The target is an Asp23/Gls24 family envelope stress response protein from Chloroflexota.

Target sequence: MSETNPLGNIFVSHRAIASIAHMAAIESYGVVGLAAKNLAEDLANKIVKDPSKGVEVEFKDDGIIVDLYIIVEYGTRIKMVTSSVAENVRYQIEKWLELPVKEVNVHVRGLRISDTD

Starting minibinder: SKFLLFLLVVYQIVQEWNKKKPMTEEELEKYFERMLDRQDDFSEEQKEMARKEFRKMMEAAKKQ

Co-folded model of the target and the binder:
């Protein structure tokens, strides 16, 4: 008898999952922010503050697919940053929700130069 | 804050539970306790506050 059923008996909204993913990405080294997938989403996010900005969540039969659109600090090793983000996002979602994560896809949309770090 | 996000996530879970009743109240409480126990950076005070808020959410949801 299964004591948990991550996709059958526990209903978690796209927004909840996206918020956890957003937090995990923001706290990852080298990430300075998330950006909307395209220009229209950026305009909507400026009008409506969205804590899941730059995160898309899709439910599949055998797990969740998460797509993130990040802005990376200039001078960091991009492949290391994207791998670290993917690992942290998966870890936090599975830790918080006990939901299987099939894929975490990390897309770099921009680079920023920071004087404060 | 991570704690406030946690409460928001729990609230959303309780709301979805109340709409669809995919599990018993006891099963939901066990799931919540597992979520809370995995938060290794919460103080005991925060954990107790989260438990109080969860109970309030459950009572409010059942009255809806």
């Amino acid at each position: 008898m299964s004591e948990t059923n991550p996709l059958g008996n526990i209903f978690v909204s796209h927004r909840a999952i996206a918020s956890i993913a957003h937090m995990a990405a923001i706290e990852s080294y080298g990430v300075v922010g998330l950006a909307a997938k395209n220009l229209a989403e950026d305009l909507a996010n400026k009008i409506v503050k969205d804590p899941s900005k730059g995160v898309e969540v899709e439910f599949k039969d055998d797990g969740i697919i998460v797509d993130l659109y990040i802005i990376v600090e200039y001078g960091t090793r991009i492949k290391m940053v994207t791998s670290s983000v993917a690992e942290n996002v998966r870890y936090q979602i599975e830790k918080w929700l006990e939901l299987p994560v099939k894929e975490v896809n990390v897309h770099v949309r921009g680079l920023r130069i920071s004087d404060t770090d | 804050s991570k704690f406030l996000l946690f409460l928001l996530v729990v609230y959303q879970i309780v709301q979805e539970w109340n709409k669809k009743k995919p599990m018993t109240e006891e099963e939901l409480e066990k799931y919540f306790e597992r979520m809370l126990d995995r938060q290794d950076d919460f103080s005991e005070e925060q954990k107790e506050m989260a438990r109080k808020e969860f109970r309030k959410m459950m009572e409010a949801a059942k009255k809806q």

All structures and mutation effects here come from computation, not from experiment.

## Q12N + R34F

Binder Gln12, in helix 1, hydrogen-bonds to target Ser13 and rests on Ala16. Binder Arg34, in helix 2, forms a salt bridge with target Glu98. The mutant shows a large predicted loss and has no reliable binding pose. Asn has less reach and Phe cannot pair with a carboxylate, so either could be responsible. The starting design remains the reference.

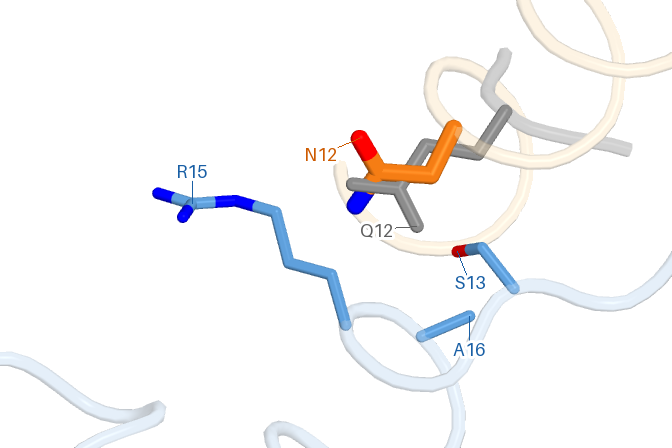
Q12N near target Ser13, Arg15 and Ala16, with the old side chain gray, the new one orange and target residues blue. The close-ups each come from a single predicted structure, whose polar contacts are dashed; the text counts only contacts that most of the models share.

## M23L + R38S

Binder Met23, in a loop, lies against target Asn9 and Ile10. Binder Arg38, in helix 2, hydrogen-bonds to the backbone of target Lys95 and pairs with Glu98. This mutant comes out ahead in the prediction and becomes the reference. Leu23 sits on target Phe11 and Ser38 still touches Lys95, though the Gln12 bond to target Ser13 disappears. Nonpolar contact with Phe11 may help, as may removing a positive charge beside Lys95.

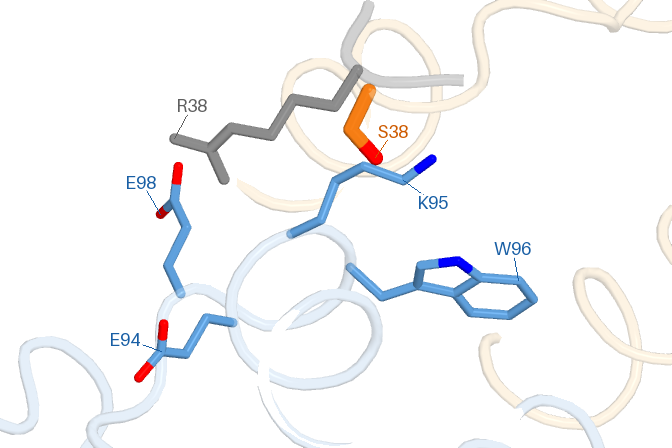
R38S with target Glu94, Lys95, Trp96 and Glu98.

## F6V + Q39F

Binder Phe6 in helix 1 and Gln39 in a loop both contact target Trp96. Predicted affinity is much lower, and the complex cannot be modelled with confidence. Val may cover too little of the indole ring, or Phe may crowd it from the loop. Neither mutation is kept.

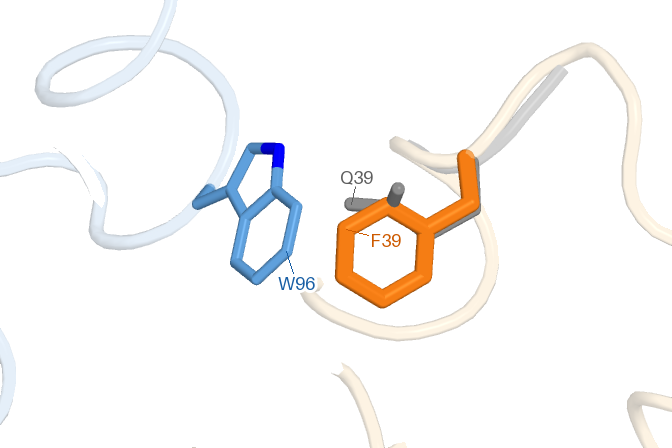
Q39F superposed on the reference pose, with target Trp96.

## E16M + P22N

Binder Glu16, in helix 1, touches target Phe11 and Ser13, and the binder's loop residue Pro22 also meets Phe11. The pair is computed to be strongly unfavorable, with no dependable pose, and is dropped. Met removes a carboxylate near a polar part of the target, while Asn may loosen a loop that proline held in shape.

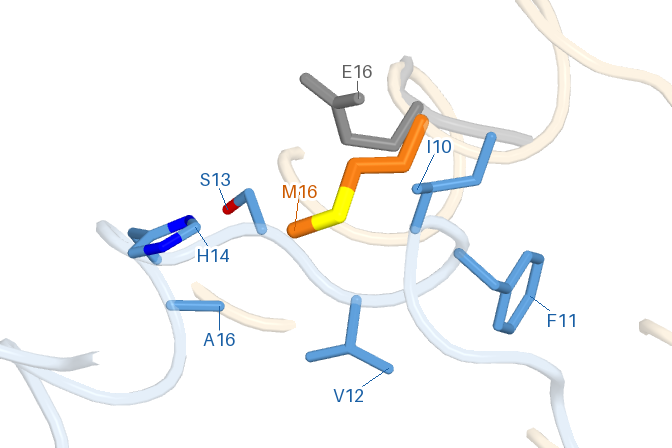
E16M overlaid on the reference pose, beside target Phe11, Ser13 and Ala16.

## L8E + Q12W

Binder Leu8, in helix 1, has no lasting target contact, while Gln12 now rests on target Ala16 and hydrogen-bonds to its backbone. Predicted affinity is essentially unchanged, so the reference stays. Glu8 finds no partner either, and Trp12 lies against target Arg15 and Ala16. Position 12 appears to have room for a large ring, whose added contact may offset the lost hydrogen bond.

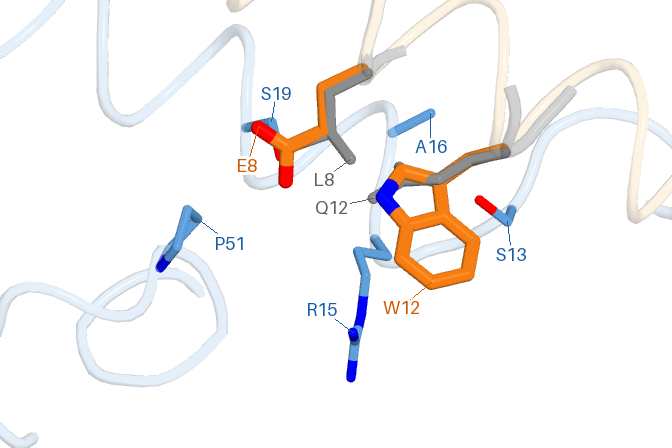
Q12W and L8E with target Arg15, Ala16, Ser19 and Pro51.

## L23M + R34Q

Binder Leu23 sits on target Phe11, and binder Arg34 pairs with target Glu98. The mutant falls far behind in the prediction, lacks a trustworthy pose and is discarded. The starting design had a defined pose with Met23, so suspicion falls more on Gln34, which cannot form the salt bridge.

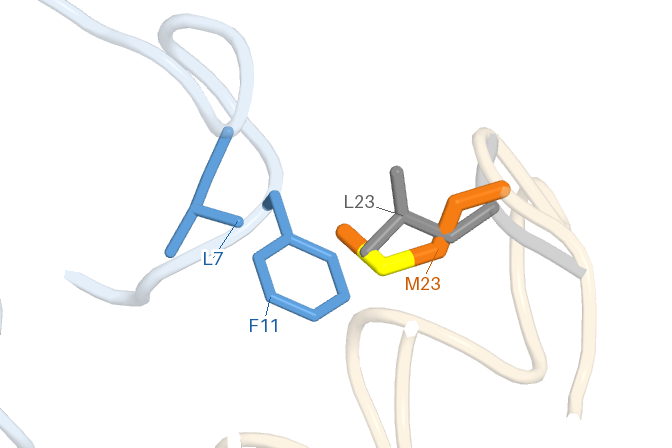
L23M superposed on the reference pose, with target Leu7 and Phe11.

## F6M + E16L

Binder Phe6 contacts target Trp96, and binder Glu16 contacts target Phe11 and Ser13. The result is a large predicted loss with no well-defined complex, and the reference holds. Flexible Met may be a poor substitute for an aromatic ring, and Leu offers no polar group to the Ser13 region. Both positions have now changed in heavy predicted losses, but never alone.

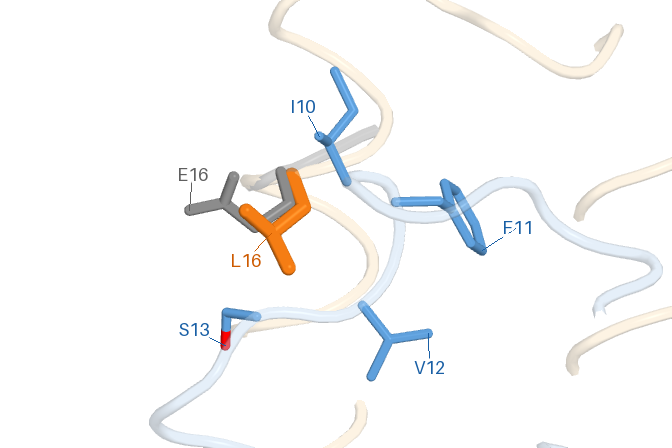
E16L overlaid on the reference pose, with target Ile10 through Ser13.

## K20V

Binder Lys20, at the end of helix 1, only grazes target Ile10. Predicted affinity is far lower and the pose becomes uncertain, so Lys stays. Such a faint contact does not explain the result. One possibility is that β-branched Val disturbs the helix end and the loop that follows.

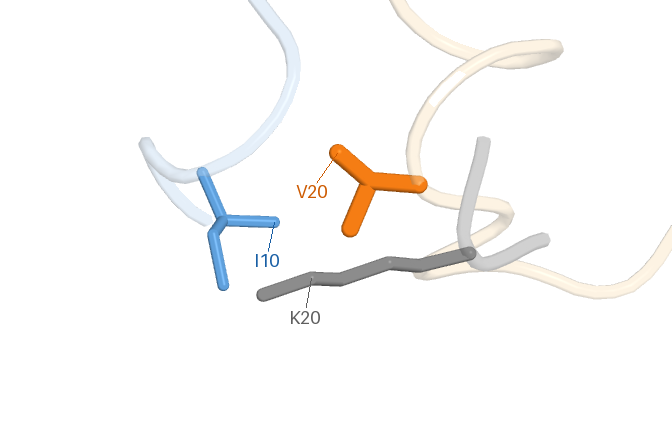
K20V beside target Ile10.

## F6V + M35K

Binder Phe6 lies on target Trp96, while Met35 in helix 2 only brushes target Trp96 and Leu97. This combination is computed to be highly unfavorable, yields no reliable pose and is set aside. Besides shrinking position 6, it places a charge next to a hydrophobic patch, where shedding water would probably be costly.

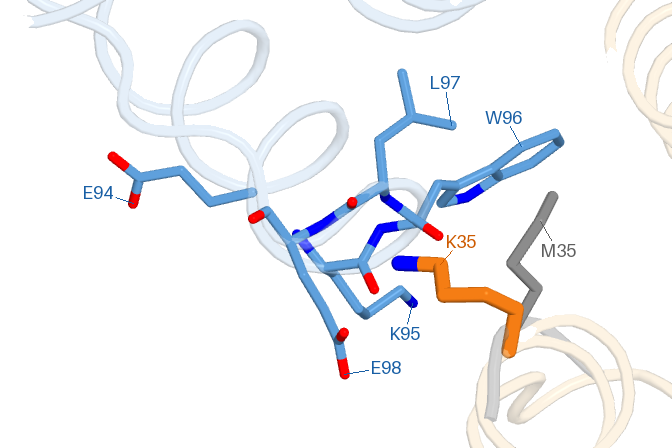
M35K superposed on the reference pose, with target Glu94 through Glu98.

## L5V + Q12D

Binder Leu5, in helix 1, contacts target Ser19, Met23 and Trp96, and binder Gln12 bonds to the backbone of target Ala16. The mutant gives a predicted gain and is the new reference. Val5 keeps the same partners. Asp12 forms a salt bridge with target Arg15, hydrogen-bonds to Ser13 and still touches Ala16. Binder Lys2, Val9 and Met35 gain contacts with target Met23, Ala16 and Trp96, respectively. The charge pair is a plausible cause, though the smaller Val may also let the helix settle closer.

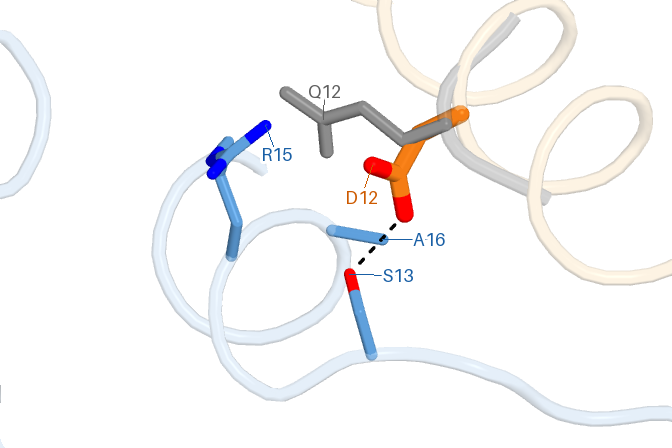
Q12D with target Ser13, Arg15 and Ala16.

## M35I + S38Q

In helix 2, binder Met35 touches target Trp96, and Ser38 contacts target Lys95 with a backbone hydrogen bond. The mutant comes out well behind in the prediction and is not kept. Ile35 and Gln38 retain those partners and binder Leu23 reaches target Thr4, but the hydrogen bond is gone. These modest changes hardly account for so large an effect.

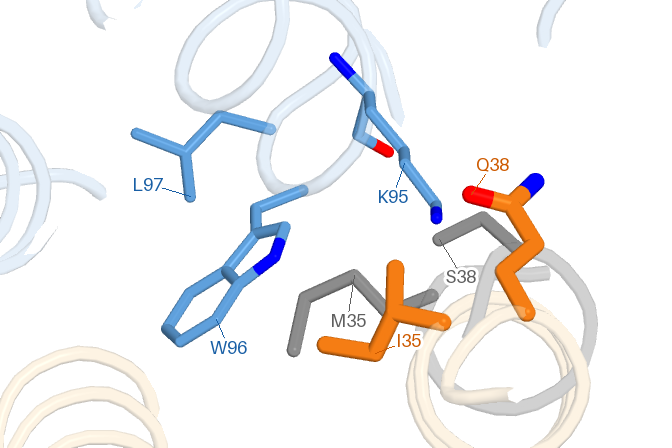
S38Q and M35I with target Lys95, Trp96 and Leu97.

## L8K

Binder Leu8 still makes no persistent contact with the target. With Lys there, predicted affinity is higher, and the mutant takes over as the reference. Lys8 hydrogen-bonds to target Ser19, and binder Glu16 gains a salt bridge with target Arg15. The long, amine-tipped side chain seems to reach a hydroxyl that Leu cannot bond to and that Glu did not engage.

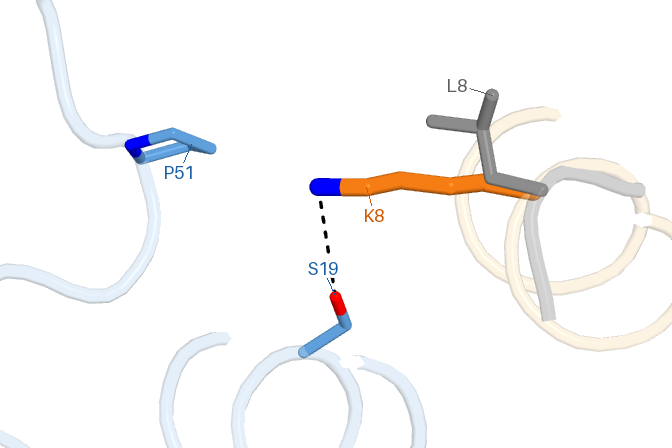
L8K with target Ser19 and Pro51.

## D12A + Q39P

Binder Asp12 pairs with target Arg15 and touches Ala16, while binder Gln39 rests on target Trp96. A large predicted loss follows, with no credible pose, and both mutations are dropped. Ala gives up the charge pair, and Pro constrains the loop backbone beside Trp96. Their shares cannot be separated.

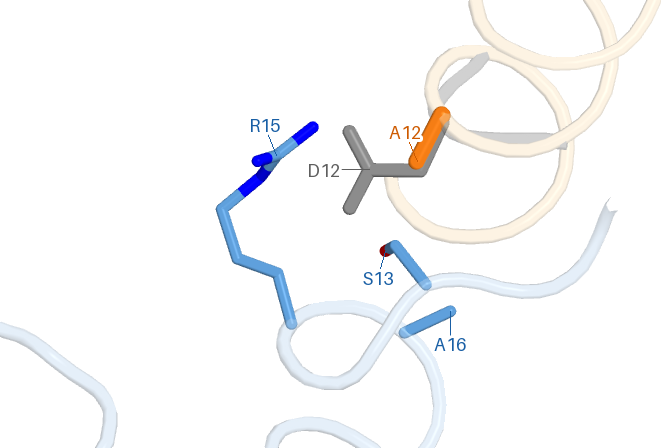
D12A overlaid on the reference pose, with target Ser13, Arg15 and Ala16.

## V5L + K47R

Binder Val5 contacts target Ser19, Met23 and Trp96, whereas Lys47 in helix 3 has no regular partner on the target. The pair is computed to be about neutral, leaving the reference in place. Leu5 has the same partners as Val, and Arg47 has none. Binder Asp12 and Ser38 gain hydrogen bonds to the backbone at target Ser13 and Lys95, while Glu16 loses its salt bridge. Val and Leu look interchangeable, hinting that Asp12 drove the earlier gain.

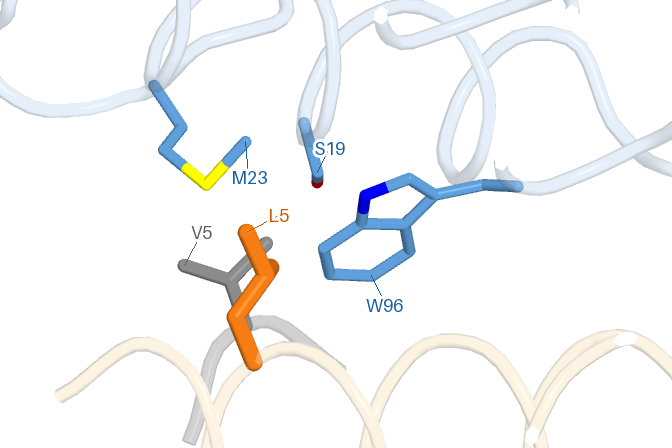
V5L with target Ser19, Met23 and Trp96.

## E16D

Binder Glu16 touches target Phe11 and Ser13 and pairs with Arg15. The mutant comes out level in the prediction, and Glu is retained. Asp16 keeps the Phe11 contact and hydrogen-bonds to the side chain and backbone of Ser13. Neither it nor binder Asp12 now pairs with Arg15, and binder Val9 leaves target Ala16. The new hydrogen bonds apparently compensate, so the Arg15 salt bridges seem replaceable.

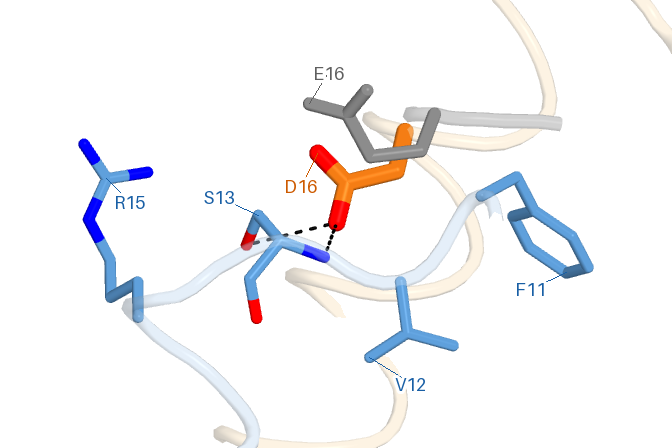
E16D with target Phe11, Val12, Ser13 and Arg15.

## R34Q

Binder Arg34 lies against target Glu98 and forms a salt bridge with it. Predicted affinity is drastically lower, no convincing pose remains, and Arg stays. This mutation alone is enough for a large loss, in line with the earlier Phe34 and Gln34 mutants. Gln is polar but shorter and neutral, which suggests that Glu98 needs a long, positive partner.

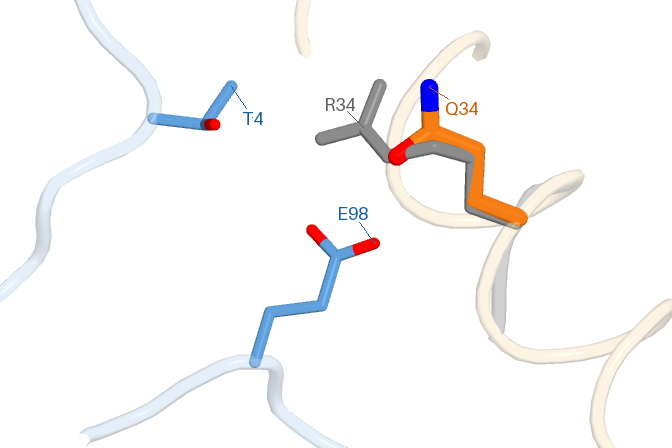
R34Q superposed on the reference pose, with target Thr4 and Glu98.

## K2E

Binder Lys2, early in helix 1, lies on target Met23 and Trp96, close to the like charge of Lys95. The charge reversal is computed to be very unfavorable, leaves the pose unresolved and is not adopted. The neighboring Lys95 would have suggested the opposite. The longer nonpolar stem of Lys may matter more, or Glu may be repelled by nearby target Glu27.

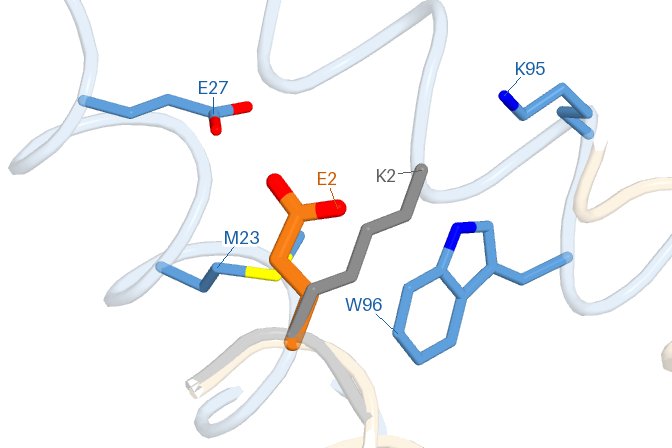
K2E overlaid on the reference pose, with target Met23, Glu27, Lys95 and Trp96.

## V5F + E27T

Binder Val5 sits against target Ser19, Met23 and Trp96, and binder Glu27 in helix 2 has only marginal contact with target Met1. The mutant shows a large predicted loss and is discarded. Phe5 additionally reaches target Ile20, binder Leu28 meets target Phe11, and Thr27 has no stable partner. However, binder Lys2, Val9 and Asp12 lose interactions with target Met23, Ala16 and Arg15, respectively, and binder Lys8 nears the positive Arg15. The ring may wedge helix 1 out of place, though Thr27 could contribute.

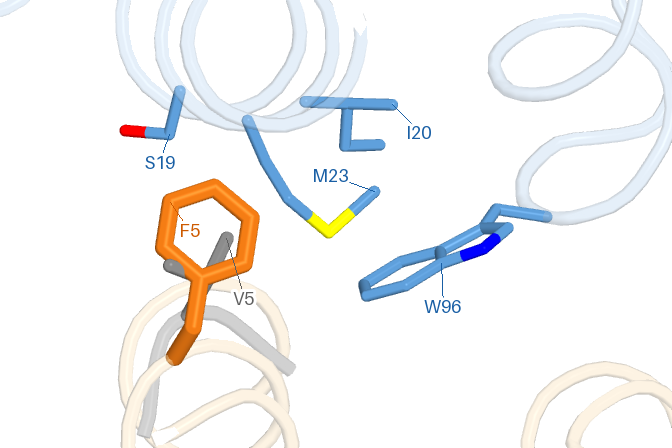
V5F with target Ser19, Ile20, Met23 and Trp96.

## L23K

Binder Leu23 rests on target Phe11. With Lys, the design comes out far behind in the prediction, and Leu stays. Lys23 still touches Phe11, but the pose moves: binder Tyr31 leaves Phe11, and Glu16 loses its salt bridge with target Arg15. A charge seems to disrupt this nonpolar cluster, which accommodates Leu or Met.

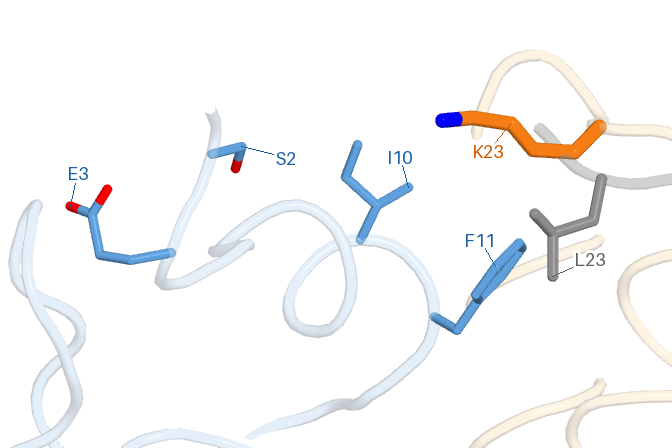
L23K with target Ser2, Glu3, Ile10 and Phe11.

## Final design and target preferences

The best design carries L5V + L8K + Q12D + M23L + R38S. It has a confidently modelled interface and a large predicted gain over the start.

Final minibinder: SKFLVFLKVVYDIVQEWNKKKPLTEEELEKYFERMLDSQDDFSEEQKEMARKEFRKMMEAAKKQ

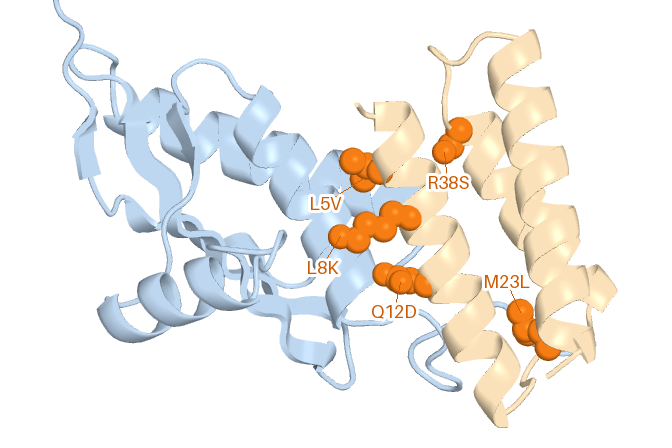
The final complex, with the target pale blue, the binder pale orange and side chains that differ from the start as orange spheres.

The predictions favor close coverage of the target's hydrophobic patch at Ile20, Met23 and Trp96. Binder Lys2, Val5, Phe6, Val9 and Gln39 supply it, with Val or Leu suiting position 5. Around target Phe11 they favor nonpolar contact from binder Ile13, Pro22, Leu23 and Tyr31, the last of which also hydrogen-bonds to the backbone of target Leu97.

Among polar contacts, the clearest predicted requirement is binder Arg34 opposite target Glu98. Binder Lys8 is favored for reaching target Ser19, and acidic residues at binder positions 12 and 16 suit target Ser13 and Arg15. A small Ser at binder position 38 fits beside target Lys95, though it was never introduced alone.

The single mutations to avoid in the binder, by these predictions, are K2E, K20V, L23K and R34Q. Paired mutations argue more tentatively against an aromatic ring at position 5, a nonpolar residue at 16, and replacing Phe6, Pro22, Met35 or Gln39.